# Nanobody edits against PqqD

The target is coenzyme PQQ synthesis protein D (PqqD) from Lachnobacterium bovis.

Target sequence: MFKKHKSSFNYVDYIPSHNPKYKWDKKEKDSNELVTIYIERKNLSDKFAQRFFKKPKVTNVDLDKFGSFVWLKVDGKKTIYEIGKEIKKEYGESVEPLYERLATFIEILRKNQFVKLEKSIKN

Starting nanobody, numbered sequentially along the chain: EVQLVESGGGLVQPGGSLRLSCAASGGTSPYDIMGWFRQAPGKEREFVAAIIPDFGIRAYADSVKGRFTISADNSKNTAYLQMNSLKPEDTAVYYCAKSELYGDYDWGQGTLVTVSS

The two are predicted to dock like this:
């Protein structure tokens, strides 16, 4: 799945947006902005919560530096490709293979319903 | 087949610390989920913590948040659970678990943690 170049290029044309069903915040720690996504009990049908926790006694999910940076760039306006360019500017070569990692991360977020994807309309 | 080997359990006094390790072998991916569950005598196995290592997505049971920290070293295919401020209620067999994204869990043999004065 993740090794198909044509799928990866098409995937990077999608525009991610935060799912408003999930509240989140950020706080500064050691010069990094770190994101926490909150899972309310009324969202018990979420596959992430059901799959990992069986009884959703988890009220939040913490993202590390990379995941938080990506999350904060998701705005419902930039494509995944454009977000990737901002990551490259911030992290340089240390983040390679950039678009495989980014696409995988966004797909994890989409499958868990934390983000929604919409196709870019270029016509 | 994935094999998981836990280590680091033992006897510790209340308020003390332990660090558990879980080394995975076999088919592994930095996108796999690694985590810890625990089972006290006479109780059901319960979730403790999980991480997706490459992205550092972490989740904790509310009962351990703030006291336990999960981490991973992808180069060693190893997850760690730093357990601080241990309480007698944390006494349990701790099981490492690993899952492909959206797959079933593979389980380790468990390591005993006893918190007692």
């Amino acid at each position: 799945m993740f090794k198909k170049h044509k799928s990866s290029f098409n995937y990077v044309d999608y525009i991610p947006s935060h799912n408003p069903k999930y509240k989140w915040d950020k706080k500064e720690k050691d010069s990094n902005e770190l994101v926490t996504i909150y899972i309310e009990r009324k969202n018990l049908s979420d596959k992430f919560a059901q799959r990992f926790f069986k009884k959703p006694k988890v009220t939040n999910v913490d993202l590390d530096k990379f995941g938080s940076f990506v999350w904060l760039k998701v705005d419902g306006k930039k494509t995944i490709y454009e977000i990737g360019k901002e990551i490259k500017k911030e992290y340089g070569e240390s983040v390679e293979p950039l678009y495989e990692r980014l696409a995988t991360f966004i797909e994890i977020l989409r499958k868990n319903q934390f983000v929604k994807l919409e196709k870019s309309i270029k016509n | 087949e994935v094999q998981l080997v836990e280590s680091g359990g033992g006897l510790v006094q209340p308020g003390g610390s332990l660090r558990l390790s879980c080394a995975a072998s076999g088919g592994t991916s930095p996108y796999d989920i690694m985590g810890w569950f625990r089972q006290a005598p006479g109780k059901e196995r319960e979730f403790v913590a999980a991480i997706i290592p490459d992205f550092g997505i972490r989740a904790y049971a509310d009962s351990v948040k703030g006291r336990f920290t999960i981490s991973a070293d992808n180069s060693k295919n190893t997850a760690y659970l730093q357990m601080n401020s241990l309480k007698p209620e944390d006494t349990a067999v701790y099981y490492c678990a690993k899952s492909e994204l959206y797959g079933d869990y593979d389980w380790g043999q468990g390591t005993l943690v006893t918190v007692s004065s």

All structures and outcomes here come from computational prediction, not from measurement.

## Trial 1: Y31D/I33N

How does the binder fare with two small polar residues in CDR1?

Result: Y31D/I33N scores below the starting design. Y31 lay against target T104, while I33 had no consistent partner. The variant cannot be placed with confidence, so neither edit can be singled out.

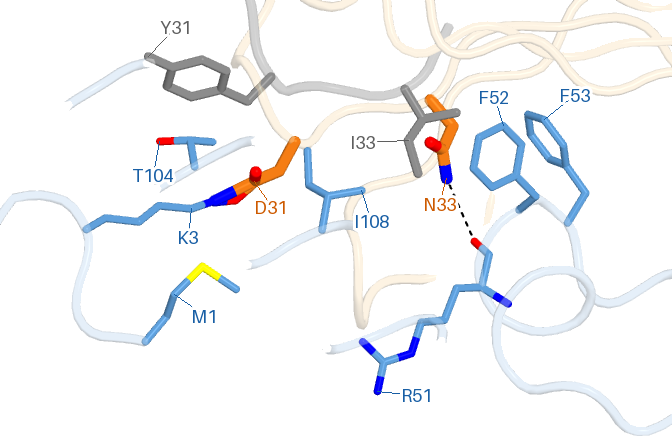
Y31D/I33N with target F52, T104 and I108; old side chains are gray, new ones orange and target residues blue. Each close-up shows one of several predicted models, with close polar atoms joined by dashes; some don't hold up in repeat predictions, and the text doesn't count them.

## Trial 2: L101D

What happens when a CDR3 leucine becomes aspartate?

Result: L101D is a predicted loss against the starting design. The leucine rested on target I108, and no reliable pose emerges without it. A short, charged side chain is probably a poor partner for that nonpolar helix residue.

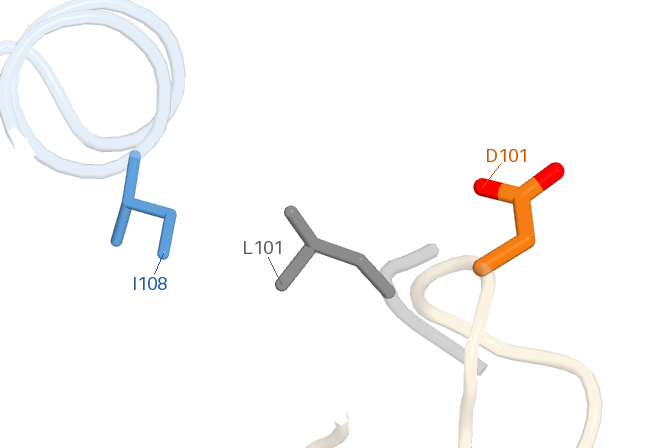
L101D with target I108.

## Trial 3: Y31F/I52Y

What follows from removing a hydroxyl in CDR1 and adding a ring in CDR2?

Result: Y31F/I52Y ranks higher and becomes the best design so far. Position 31 now reaches target E100 and R101 as well as T104. Where I52 met only target I108, Y52 also covers T104 and F105, suggesting that a broad ring suits this helix face. Binder F55 leaves target T104 and I108, gaining contact with V70 and a backbone hydrogen bond with G67. Both edits carry forward, their separate effects unknown.

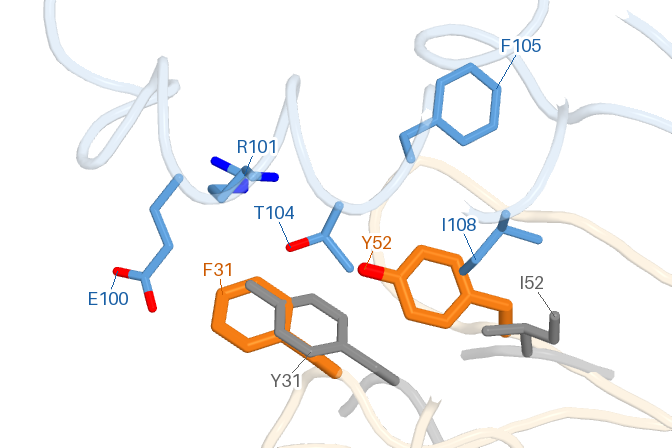
Y31F/I52Y with target E100, R101, T104, F105 and I108.

## Trial 4: I57A/L101E

What is the effect of trimming a CDR2 side chain and adding a charge to CDR3?

Result: I57A/L101E brings a large predicted loss. I57 sat against target L63, F105 and I108, a nonpolar patch that alanine only grazes. Binder E101 forms a salt bridge with target K111 but gives up the leucine's packing on E107 and I108. The new charge pair apparently cannot repay the lost packing.

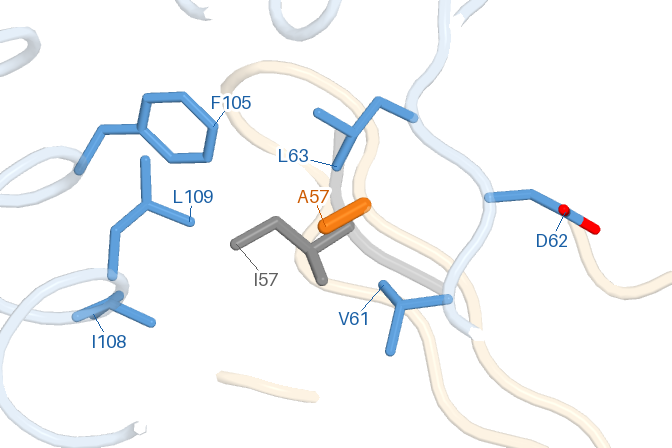
I57A with target L63, F105 and I108.

## Trial 5: R58P/Y102N

How do proline in CDR2 and asparagine in CDR3 affect the ranking?

Result: R58P/Y102N scores far below the best design so far, and its pose is uncertain. R58 made a backbone hydrogen bond with target D62, a strand pairing that proline could disrupt because it lacks an amide hydrogen. Y102 hydrogen-bonded to target E107 and lay against K111, which the shorter asparagine may not reach.

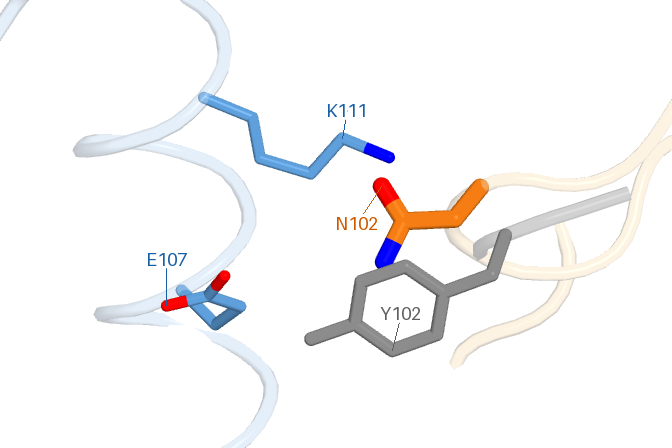
Y102N, laid onto the earlier pose, with target E107 and K111.

## Trial 6: F31L/Y52M

What if flexible nonpolar chains replace rings in CDR1 and CDR2?

Result: F31L/Y52M is expected to be a much weaker binder. Between them, the rings covered the target helix from E100 to I108. The variant has no dependable pose, hinting that nonpolar character alone is insufficient at one or both positions.

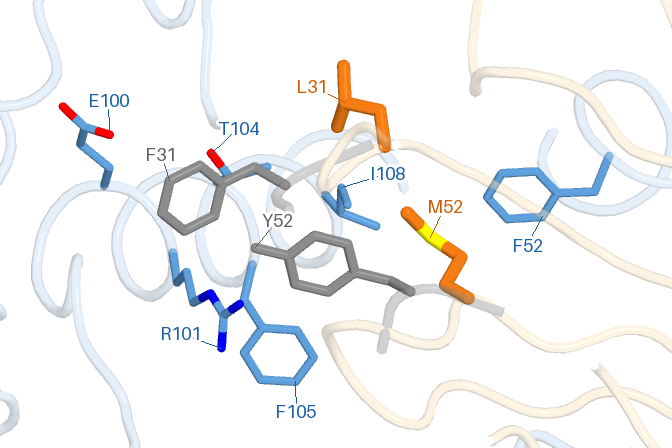
F31L/Y52M with target R101, T104, F105 and I108.

## Trial 7: D54T/F55W

How does CDR2 respond to losing a charge and enlarging a ring?

Result: D54T/F55W is predicted to be very damaging, and the binder's placement is unresolved. D54 formed a salt bridge with target R101, which threonine cannot do. F55 nestled among target F66, V70, R101, L102 and F105, where tryptophan may be too bulky.

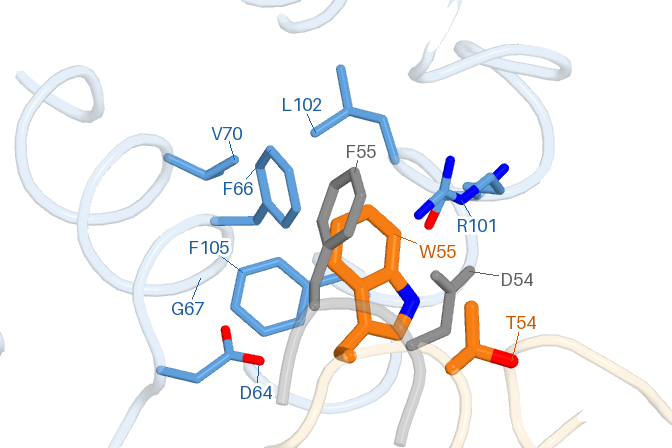
D54T/F55W, laid onto the earlier pose, with target F66, V70, R101 and F105.

## Trial 8: G56K/R58I

What comes of putting lysine and isoleucine into CDR2?

Result: G56K/R58I ranks far lower. G56 and R58 hydrogen-bonded through their backbones to target D64 and D62, respectively. Lysine might seem a natural partner for these acidic residues, but no convincing pose is found. Either edit may disturb the backbone pairing.

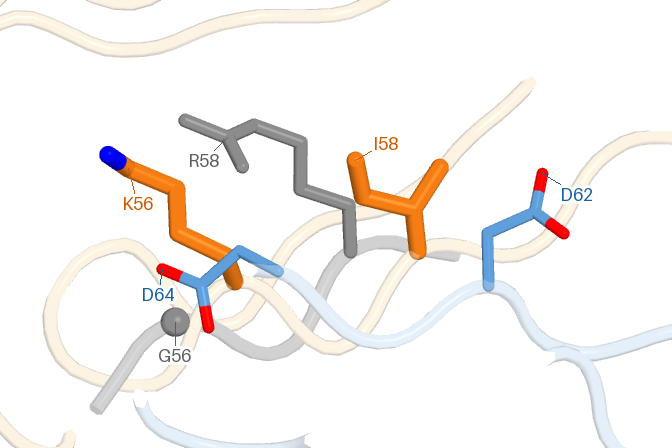
G56K/R58I with target D62 and D64.

## Trial 9: D54S/F55L

What do smaller residues do at these neighboring CDR2 positions?

Result: D54S/F55L is a large predicted loss, with no trustworthy pose. Serine cannot keep the salt bridge to target R101, and leucine offers less surface to target F66 and F105 than the ring did. As in trial 7, the position 55 edit is paired with loss of D54, so its own cost is unknown.

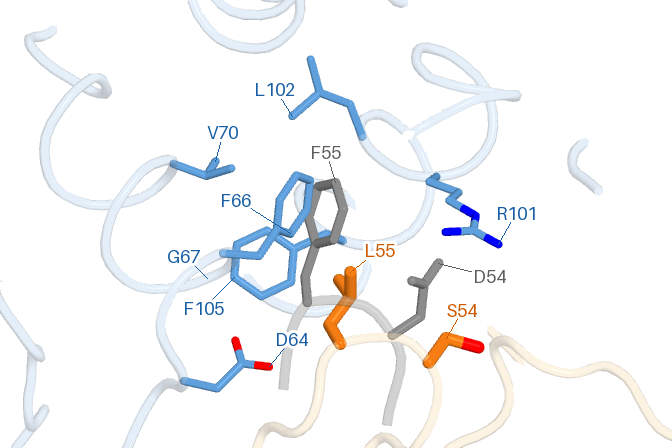
D54S/F55L with target F66, V70, R101 and F105.

## Trial 10: D54A/Y105L

What if the CDR2 aspartate changes together with a CDR3 tyrosine?

Result: D54A/Y105L scores far below the best design so far and cannot be positioned reliably. Binder Y105 had no stable contact with the target, whereas D54 paired with target R101. Every variant lacking D54 fares badly, which points to the aspartate, although it is never changed alone.

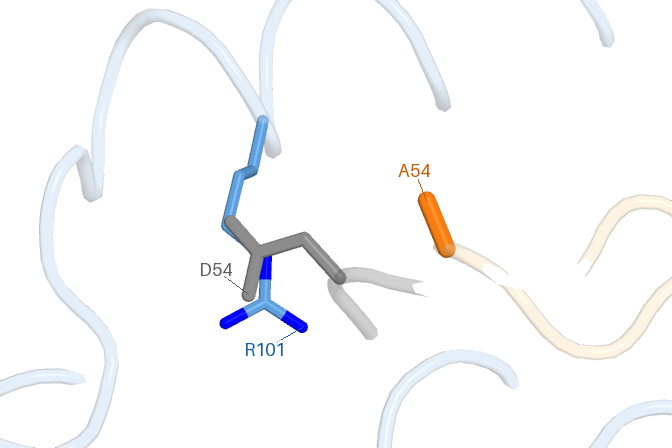
D54A with target R101.

## Trial 11: L101Q

How does a neutral polar side chain compare with the CDR3 leucine?

Result: L101Q is expected to be a weaker binder. The leucine touched target E107 and I108 and made a backbone hydrogen bond to K111; glutamine holds no consistent contact. The pose moves, and binder Y52 loses target F105. Together with L101D, this suggests that nonpolar packing matters here, beyond simply avoiding a charge.

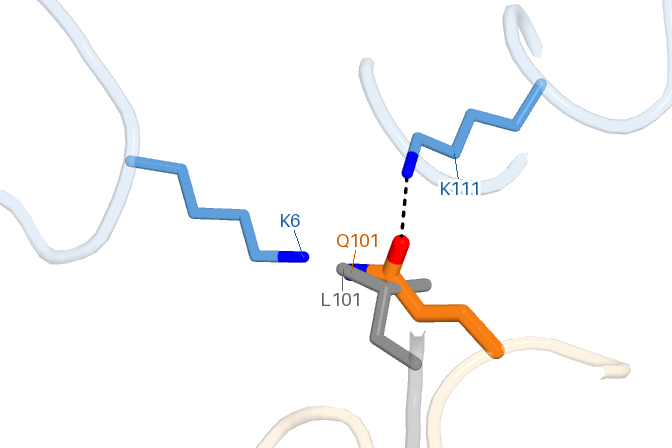
L101Q with target K6 and K111, the old binder laid onto the new pose.

## Trial 12: Y52M/P53N

What happens when methionine and asparagine enter CDR2 side by side?

Result: Y52M/P53N ranks lower. M52 keeps target I108 but loses the tyrosine's contacts with T104 and F105. Position 53 only brushes the target, before and after. Reduced helix coverage may explain the drop, though removing proline could also loosen the loop.

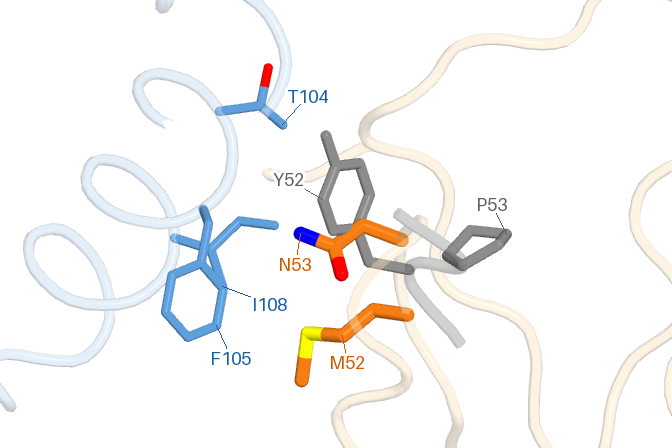
Y52M/P53N with target T104, F105 and I108.

## Trial 13: P53T/R58K

How does CDR2 take a threonine for its proline and a swap of basic residues?

Result: P53T/R58K is predicted to be very damaging. K58 retains the backbone bond with target D62 and also packs against it, while T53 has no lasting contact. Yet the binder repositions, Y52 losing target F105 and F55 losing G67 and V70. The edited residues' contacts do not explain the loss; proline may help shape the loop.

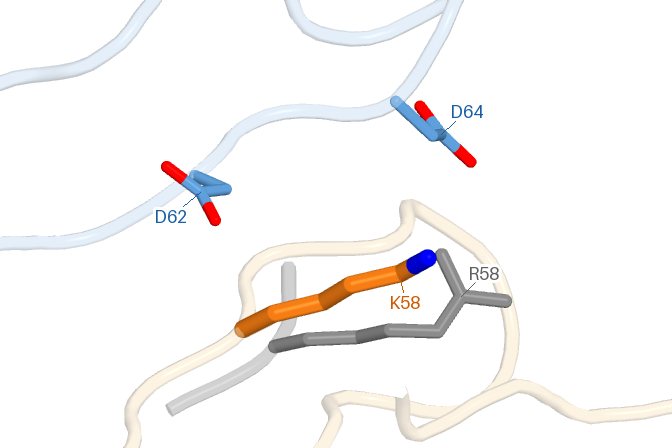
R58K with target D62 and D64.

## Trial 14: F31Y/G56N

What follows from restoring the CDR1 tyrosine and replacing the CDR2 glycine?

Result: F31Y/G56N is a large predicted gain and becomes the best design so far. The pose shifts, moving position 31 along the target helix from E100, R101 and T104 to T104, E107 and I108. N56 rests against target D64 in place of glycine's backbone bonds. Binder Y52 loses target F105 but gains a hydrogen bond to N112, and binder P30 and F55 pick up T104. The benefit may come from this overall refitting. Neither edit is isolated, and both carry forward.

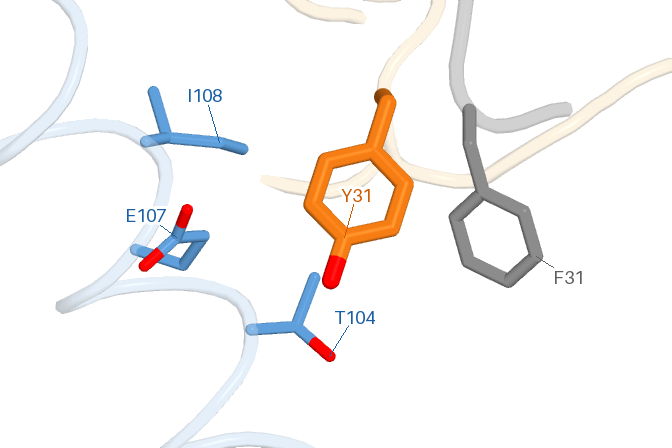
F31Y with target T104, E107 and I108, the old binder laid onto the new pose.

## Trial 15: G103N/Y105A

What is the effect of adding one side chain and shortening another late in CDR3?

Result: G103N/Y105A is predicted to be tolerated, ranking about level with the best design so far, and is not kept. The backbone hydrogen bond from G103 to target R51 disappears, as does Y105's packing on target F52. These contacts appear dispensable.

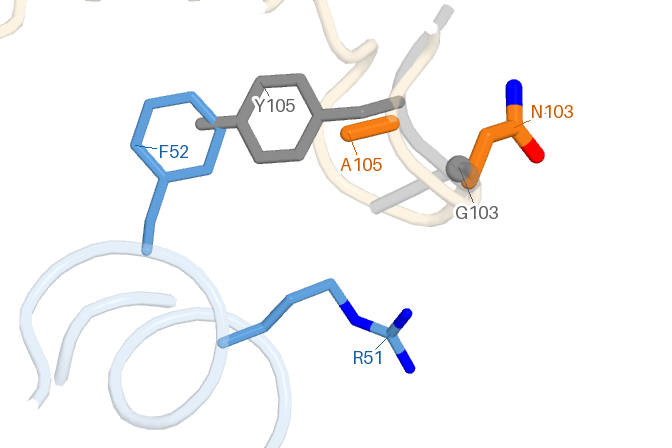
G103N/Y105A with target R51 and F52.

## Trial 16: A59F

What does a ring do in place of the alanine at the end of CDR2?

Result: A59F is predicted to be advantageous and carries forward into the best design so far. Alanine merely skimmed the target, whereas F59 settles against target I39, T59, V61 and F114. Binder D54 also gains a hydrogen bond to target R101 involving the backbone. This lone edit earns the credit, probably by filling a largely nonpolar site on the strands.

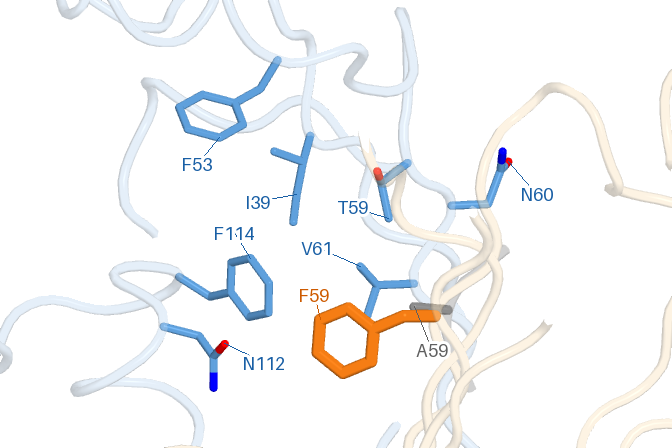
A59F with target I39, T59, V61 and F114.

## Trial 17: F59E/L101I

How does the binder fare with glutamate in CDR2 and isoleucine in CDR3?

Result: F59E/L101I ranks far lower and yields no credible pose. Glutamate would bring a charge to the ring's site among target I39, V61 and F114, a likely mismatch. L101 lay against target K111, and isoleucine's different branching could add to the cost.

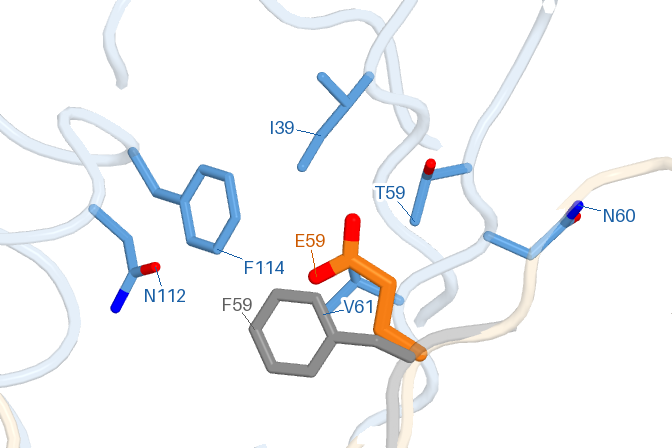
F59E, laid onto the earlier pose, with target I39, V61 and F114.

## Trial 18: Y31H/Y52F

Can other rings stand in for the CDR1 and CDR2 tyrosines?

Result: Y31H/Y52F is expected to be a much weaker binder, with its placement in doubt. Histidine offers less surface than Y31 laid on target T104, E107 and I108. Phenylalanine lacks the hydroxyl for Y52's hydrogen bond to target N112. Either change could be responsible.

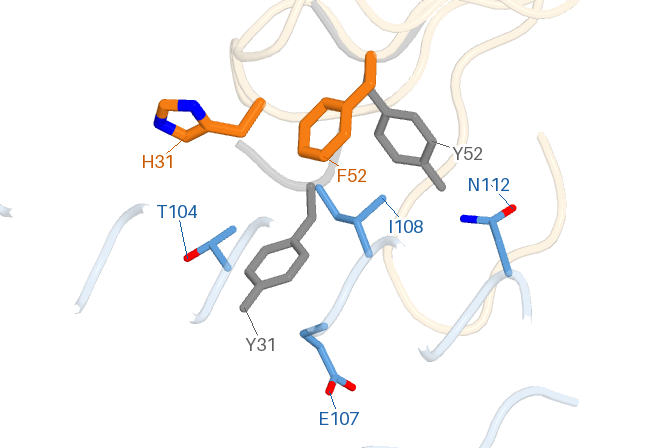
Y31H/Y52F, laid onto the earlier pose, with target T104, E107, I108 and N112.

## Trial 19: Y52E

What happens when glutamate replaces the CDR2 tyrosine?

Result: Y52E scores far below the best design so far. E52 still touches target I108 but loses the hydrogen bond to N112. Binder P30 also loses target T104 and F59 loses I39, and new contacts with target F52 and K55 do not compensate. Tyrosine's combination of ring and hydroxyl seems to suit this site.

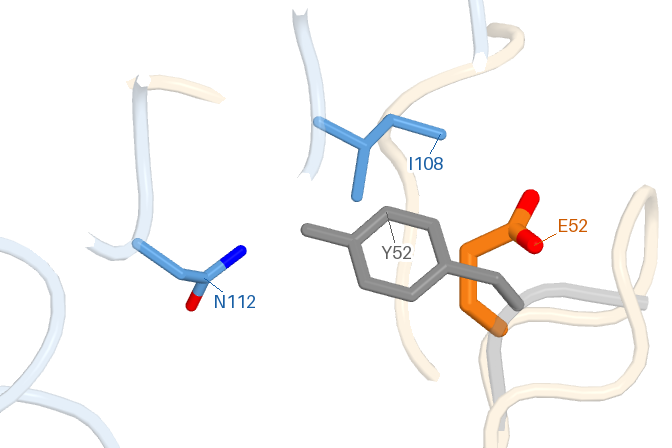
Y52E with target I108 and N112.

## The final design

The overall best is the design from trial 16, which differs from the start by I52Y/G56N/A59F. It ranks far higher than the start, with a confidently predicted interface.

Final sequence: EVQLVESGGGLVQPGGSLRLSCAASGGTSPYDIMGWFRQAPGKEREFVAAIYPDFNIRFYADSVKGRFTISADNSKNTAYLQMNSLKPEDTAVYYCAKSELYGDYDWGQGTLVTVSS

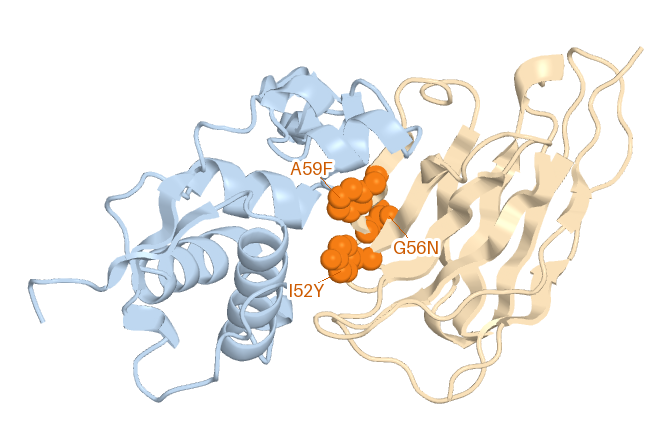
The final complex, with the target pale blue, the binder pale orange and side chains that differ from the start as orange spheres.

## What this target wants

The predictions favor aromatic and nonpolar cover on the target helix from R101 to N112. In the binder, that means tyrosines at 31 and 52, the latter hydrogen-bonding to target N112, with phenylalanine at 55 and leucine at 101. Binder D54 and Y102 supply polar partners for target R101 and E107, respectively.

Along the target strands, they favor isoleucine at binder position 57 against target L63 and F105, and phenylalanine at 59 against target I39, V61 and F114. Binder N56 sits against target D64, while the backbones of binder R58, Y60 and D62 pair with the strand.

They disfavor acidic residues at binder positions 52, 59 and 101, glutamine at 101, proline at 58, and replacing P53 or D54. The evidence is clearest at 52, 59 and 101, where single edits were tried; the rest comes from paired edits and modelled contacts.